An arginine on a loop of L-dopachrome isomerase, our target from Euechinoidea sea urchins, marked the site we will look at. Around it lay polar loops, a charged helix and a hydrophobic patch near the C-terminus. The binder was a nanobody, numbered here sequentially along its chain. Every structure was predicted, and every verdict on binding was computed from those structures rather than measured.

The target: MPTVRAFTNVSKSALPKDFMVNFIDALGKSLNRESKNVTLHFLCDQMLCRGPNDDPMCYVEIFNTCGHGESEEIRQKVIGISDFLKTALKITDGEAVRILFHVIPPHHVGIGTGKILTDFMTK

The starting nanobody: QVQLVESGGALVQPGGSLRLSCAASGFTSRVNTRRWYRQAPGKEREWVAGIMGKDDRTSYEDSVEGRFTISRDDARNTVYLQMNSLKPEDTAVYYCTKIQPDEHGLVEYEYWGQGTQVTVSS

Predicted structure:
Amino acid sequence: MPTVRAFTNVSKSALPKDFMVNFIDALGKSLNRESKNVTLHFLCDQMLCRGPNDDPMCYVEIFNTCGHGESEEIRQKVIGISDFLKTALKITDGEAVRILFHVIPPHHVGIGTGKILTDFMTK
Amino acid sequence: QVQLVESGGALVQPGGSLRLSCAASGFTSRVNTRRWYRQAPGKEREWVAGIMGKDDRTSYEDSVEGRFTISRDDARNTVYLQMNSLKPEDTAVYYCTKIQPDEHGLVEYEYWGQGTQVTVSS
Repeated sequence: MPTVRAFTNVSKSALPKDFMVNFIDALGKSLNRESKNVTLHFLCDQMLCRGPNDDPMCYVEIFNTCGHGESEEIRQKVIGISDFLKTALKITDGEAVRILFHVIPPHHVGIGTGKILTDFMTK
Repeated sequence: QVQLVESGGALVQPGGSLRLSCAASGFTSRVNTRRWYRQAPGKEREWVAGIMGKDDRTSYEDSVEGRFTISRDDARNTVYLQMNSLKPEDTAVYYCTKIQPDEHGLVEYEYWGQGTQVTVSS
């Protein structure tokens, strides 16, 4: 954790070189987490709009098993992530980047070994 | 075996100052997100301040900004809260926290200390 899902109407062919690695690194820095522990699901070529507006945009969902912080901590995370995305996706309107922060209980997260994330907590 | 110990809580007069400390032991993660919370009698626990990252990105709840300063000493694994211009409304039990991911980076937990009492009264 964290687990990140992001959607954009920007095409795959318009992504800069090494986009996925650079995005994971930007997420790790902004969220103060080791990049190796960041899981990213990125969906380009999506049908997205804001009302009638279909200019380049990006929608991000960030999941973790503990709190992301309060307003000012969240603001600092949003700035770091959105600065990367605006540059990388050539988004000129900052309101076209939307970032949602979610907390998910560890027992609601299962892995392919048949365990739930509470199995990894320090007693 | 992880432990957070707050200290420095006291009775002070309005306008006074206190410095809280929170020593962490037994933590092995490089994640360095530390926060202070407080809980007044009969009220919900509220966030006060946070510090994260190697660049010490700090943040504050609106009512304490300009009066309180969070800082840390990585060598001693300790976070501080300098509280100036204290008001009766600052009376609460103050708790520090630290984020700890597991060794596989799959789950993260916010560990809490037992708290230290700050009382501001004339």

That arginine, target R33, met the binder's CDR1 and CDR3. CDR2 lay against the target's helices, and CDR3 also covered the hydrophobic patch. Each design made one change to the baseline, the best design up to that point.

## Isoleucine 99 to leucine

We begin in CDR3, where I99->L weakened predicted binding. The isoleucine had rested against target C66, and the leucine design could not be placed reliably. The two side chains are equally large, so the position of the branch may have mattered.

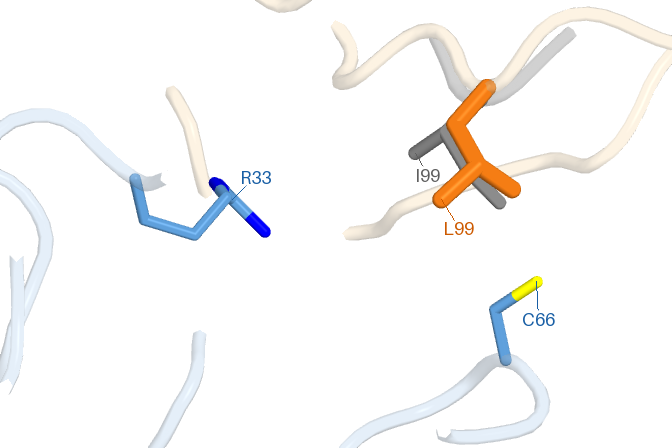
I99->L near target R33 and C66, with the old side chain gray, the new one orange and target residues blue. These views use one predicted model apiece and draw its polar contacts as dashes; the text follows the consensus of the predictions, so the two can differ.

## Glycine 50 to aspartate

G50->D, in CDR2, was predicted to destabilize the complex severely. The glycine had only grazed target E73, and no dependable arrangement emerged with aspartate. Plausibly, the change crowded that spot and set one negative charge beside another.

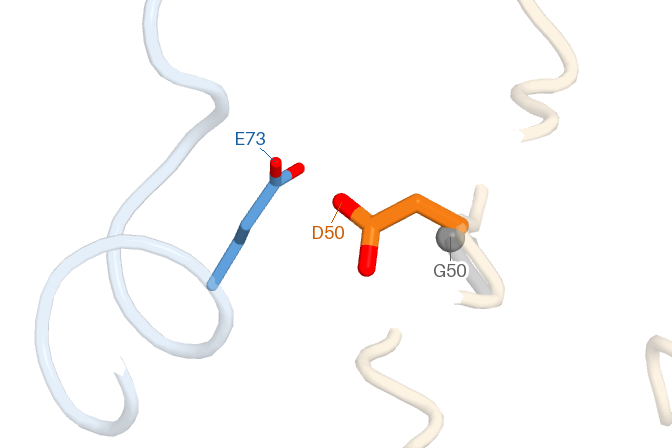
G50->D beside target E73.

## Glutamate 108 to arginine

With E108->R, predicted affinity decreased sharply. This CDR3 glutamate had formed a salt bridge with target R33 and hydrogen-bonded to target N64, while its backbone bonded to target T65. The new design had no trustworthy pose, but repulsion between the two arginines would be a natural explanation.

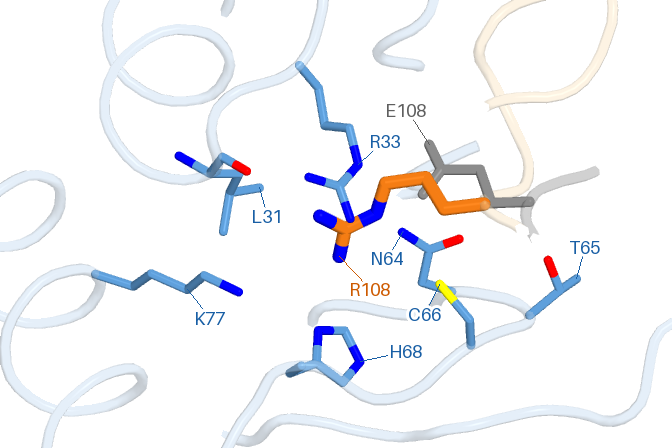
E108->R laid onto the earlier design's pose, near target R33, N64 and T65.

## Arginine 57 to threonine

The R57->T design was expected to be a weaker binder. From CDR2, the arginine had hydrogen-bonded to the backbone of target K29 and S30 and leaned on S30. Threonine was probably too short to do the same, though its placement remained uncertain.

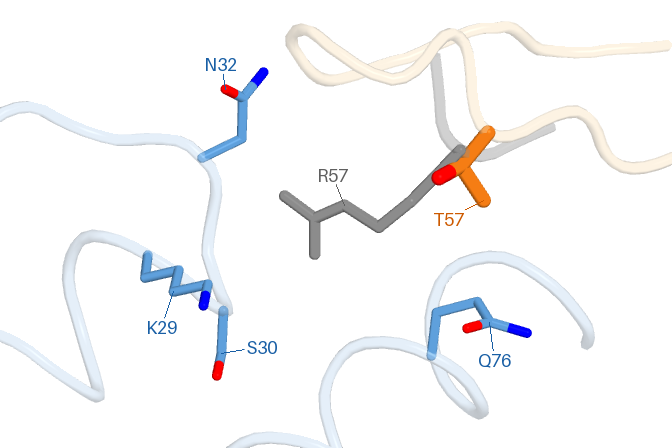
R57->T with target K29, S30, N32 and Q76.

## Arginine 35 to lysine

In CDR1, the predicted effect of R35->K was negative. The arginine had packed against target E73 in a salt bridge, close to the like-charged target K77. Lysine kept the charge yet gave no convincing pose, suggesting that arginine's reach or its broad, flat tip also counted.

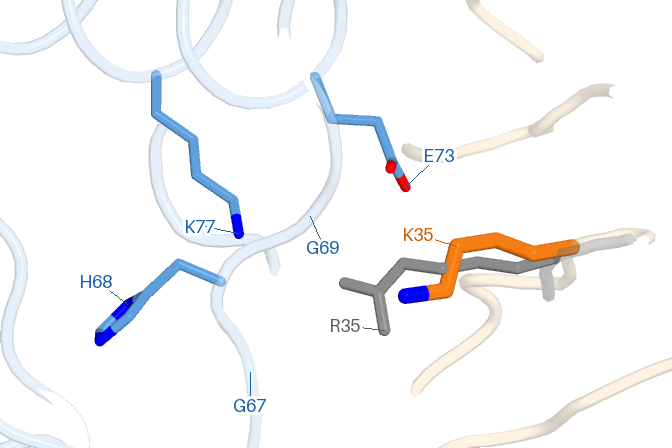
R35->K near target H68, E73 and K77.

## Tyrosine 109 to leucine

Back in CDR3, Y109->L left predicted binding about the same. Both side chains packed against target M121, so that contact apparently needed no aromatic ring. The starting nanobody was still the baseline.

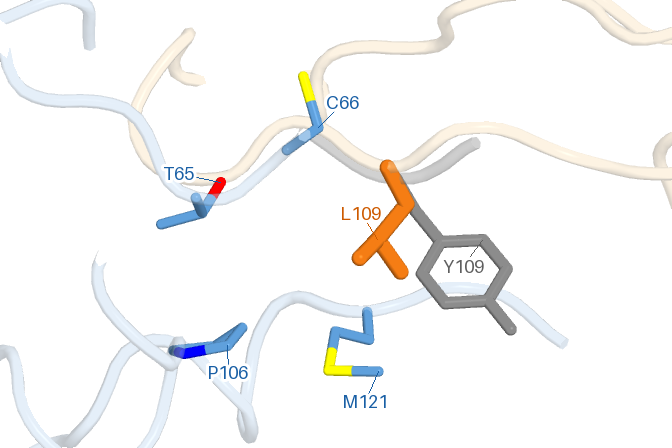
Y109->L with target T65, C66, P106 and M121.

## Tyrosine 109 to tryptophan

With Y109->W, predicted affinity increased, and this design became the baseline. The larger ring kept the contact with target M121 and also reached target P106. Elsewhere, binder L106 gained a backbone-to-backbone hydrogen bond with target M1, and binder Y111 bonded to the backbone of target T122. The benefit may have come from the ring, the loop settling around it, or both.

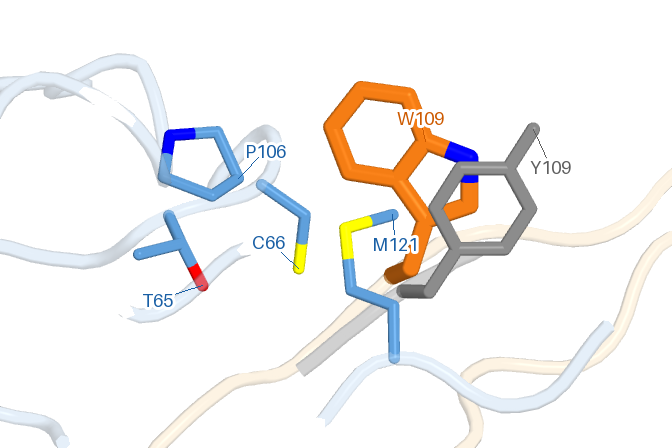
Y109->W with target T65, C66, P106 and M121.

## Glutamate 108 to aspartate

E108->D was predicted to stabilize the complex, and it was carried forward with W109. Aspartate preserved the salt bridge to target R33 and the hydrogen bonds to target N64 and T65, and it added packing against N64. Meanwhile, the binder's framework W47 lost touch with target E73. The shorter acid perhaps fitted this polar niche more snugly.

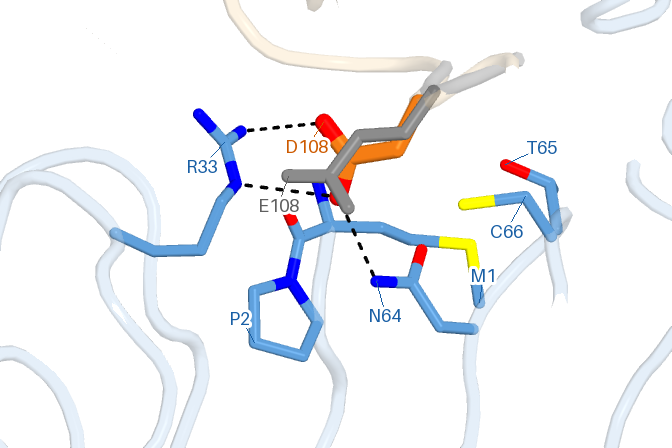
E108->D among target R33, N64 and T65.

## Aspartate 108 to serine

Predicted binding was far weaker after D108->S. Serine hydrogen-bonded to target R33 and kept the backbone bond to target T65. But the salt bridge was gone, along with the packing on R33 and all contact with target N64. A neutral hydroxyl seemed a poor substitute for a carboxylate.

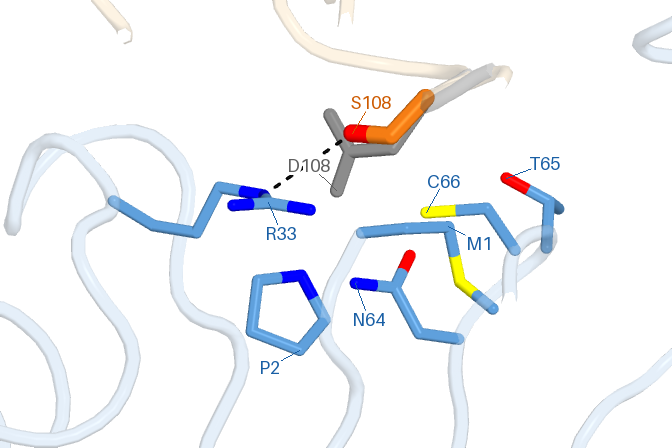
D108->S among target R33, N64 and T65.

## Threonine 33 to glutamine

T33->Q, in CDR1, had a strongly negative predicted effect. The threonine had hydrogen-bonded to target N32, and the new design found no reliable position. Glutamine can make hydrogen bonds too, so its extra length may have been the trouble.

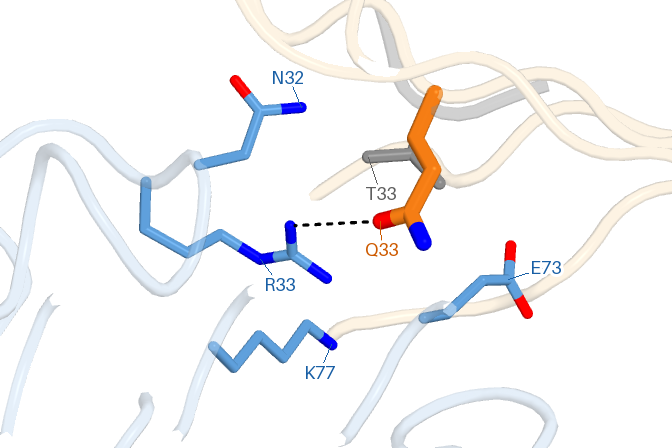
T33->Q near target N32, R33, E73 and K77.

## Tyrosine 111 to serine

Predicted affinity was essentially unchanged by Y111->S, and the baseline kept its tyrosine. This CDR3 position gave up its bond to the backbone of target T122, and binder W109 slipped off target P106, while binder Q1 picked up packing against target K123. The lost contacts were presumably minor or offset.

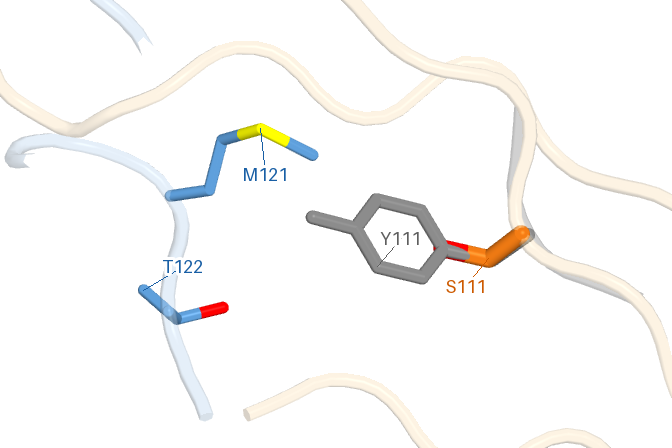
Y111->S beside target M121 and T122.

## Threonine 33 to leucine

The T33->L design was expected to be a much weaker binder. Leucine had no hydroxyl to offer target N32, and the complex could not be modelled with confidence. Taken with glutamine, this suggested a position suited to something both small and polar.

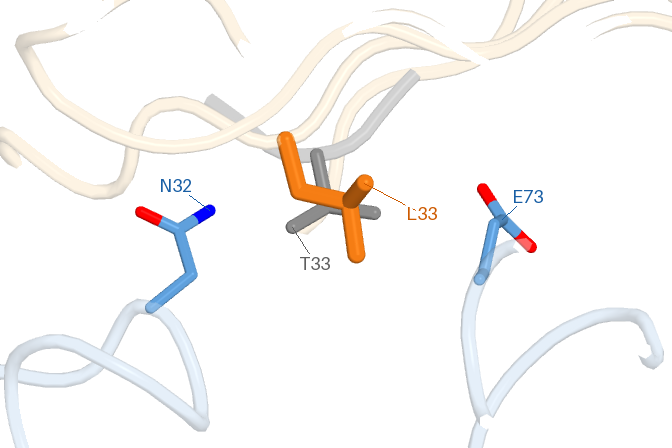
T33->L near target N32 and E73.

## Aspartate 108 to alanine

D108->A was predicted to destabilize the complex greatly. It removed the carboxylate that had engaged target R33 and N64, and no credible pose remained. Arginine, serine and alanine had now all fared poorly here, which pointed to a need for negative charge.

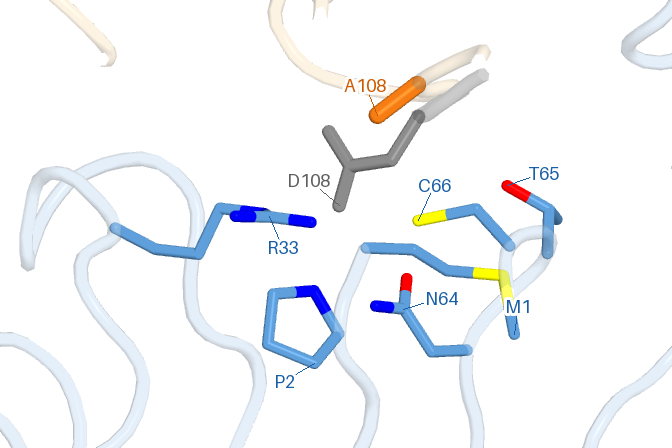
D108->A among target R33, N64 and T65.

## Proline 101 to serine

P101->S strengthened predicted binding and joined the baseline. Neither residue at this CDR3 position touched the target steadily. Elsewhere, binder M52 took over from binder R35 in packing against target E73, and binder W109 shifted from target P106 to T122. These exchanges did not clearly explain the gain; removing a rigid proline may have let the loop relax.

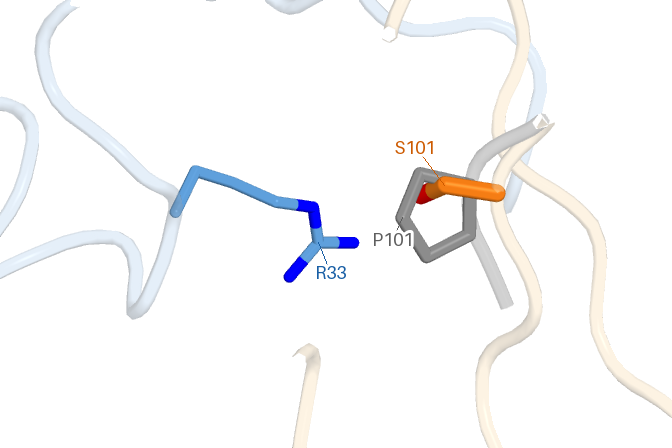
P101->S with target R33.

## Tryptophan 109 to tyrosine

The predicted effect of W109->Y was roughly neutral, so tryptophan stayed. Tyrosine still lay against target M121, and it replaced packing on target T122 with hydrogen bonds to that residue's backbone and side chain. Tryptophan's earlier advantage thus seemed to depend on the surrounding loop, which had since changed.

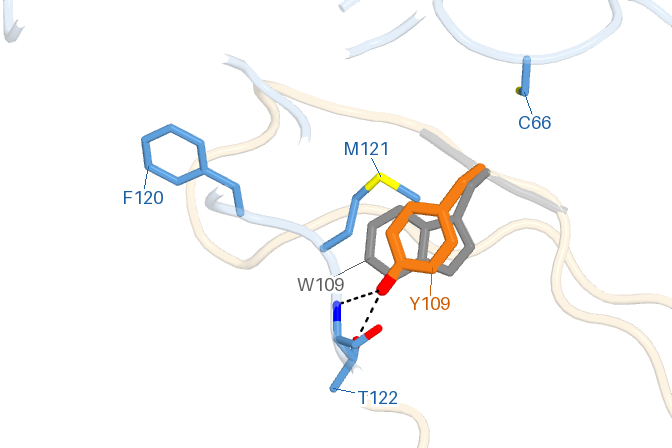
W109->Y with target C66, F120, M121 and T122.

## What the predictions favored

The best design of the series carried P101->S, E108->D and Y109->W. It had a confidently modelled interface and was expected to be a far stronger binder than the start.

Its sequence: QVQLVESGGALVQPGGSLRLSCAASGFTSRVNTRRWYRQAPGKEREWVAGIMGKDDRTSYEDSVEGRFTISRDDARNTVYLQMNSLKPEDTAVYYCTKIQSDEHGLVDWEYWGQGTQVTVSS

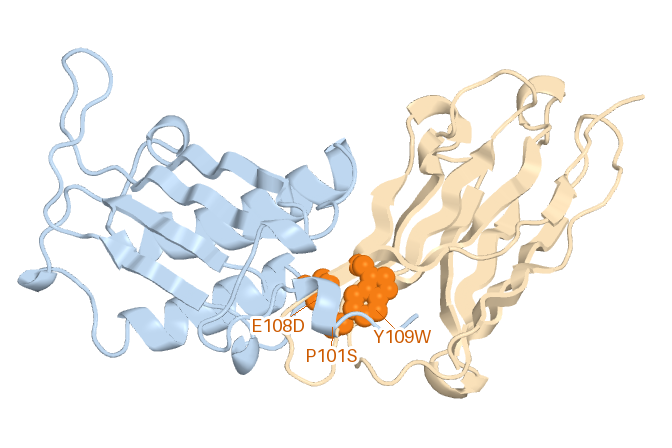
The whole final complex, with the target pale blue, the binder pale orange and the side chains that differ from the start as orange spheres.

So what did this target want? The predictions favored an acid at binder position 108, preferably aspartate, facing target R33 and N64. They also favored a small, polar threonine at binder 33 for target N32, isoleucine at binder 99 for target C66, and arginines at binder 35 and 57 to reach target E73 and the backbone of K29 and S30.

On the hydrophobic side, binder L106 and V107 covered target F120 and its neighbors, though neither was varied. Binder 109 accepted several bulky side chains against target M121, binder 111 was tolerant of serine, and binder 101 did better with serine than with proline.

The predictions argued against neutralizing or reversing the charge at binder 108, enlarging the side chain at 33, or putting an acid at 50, where glycine left room for the target's own glutamate.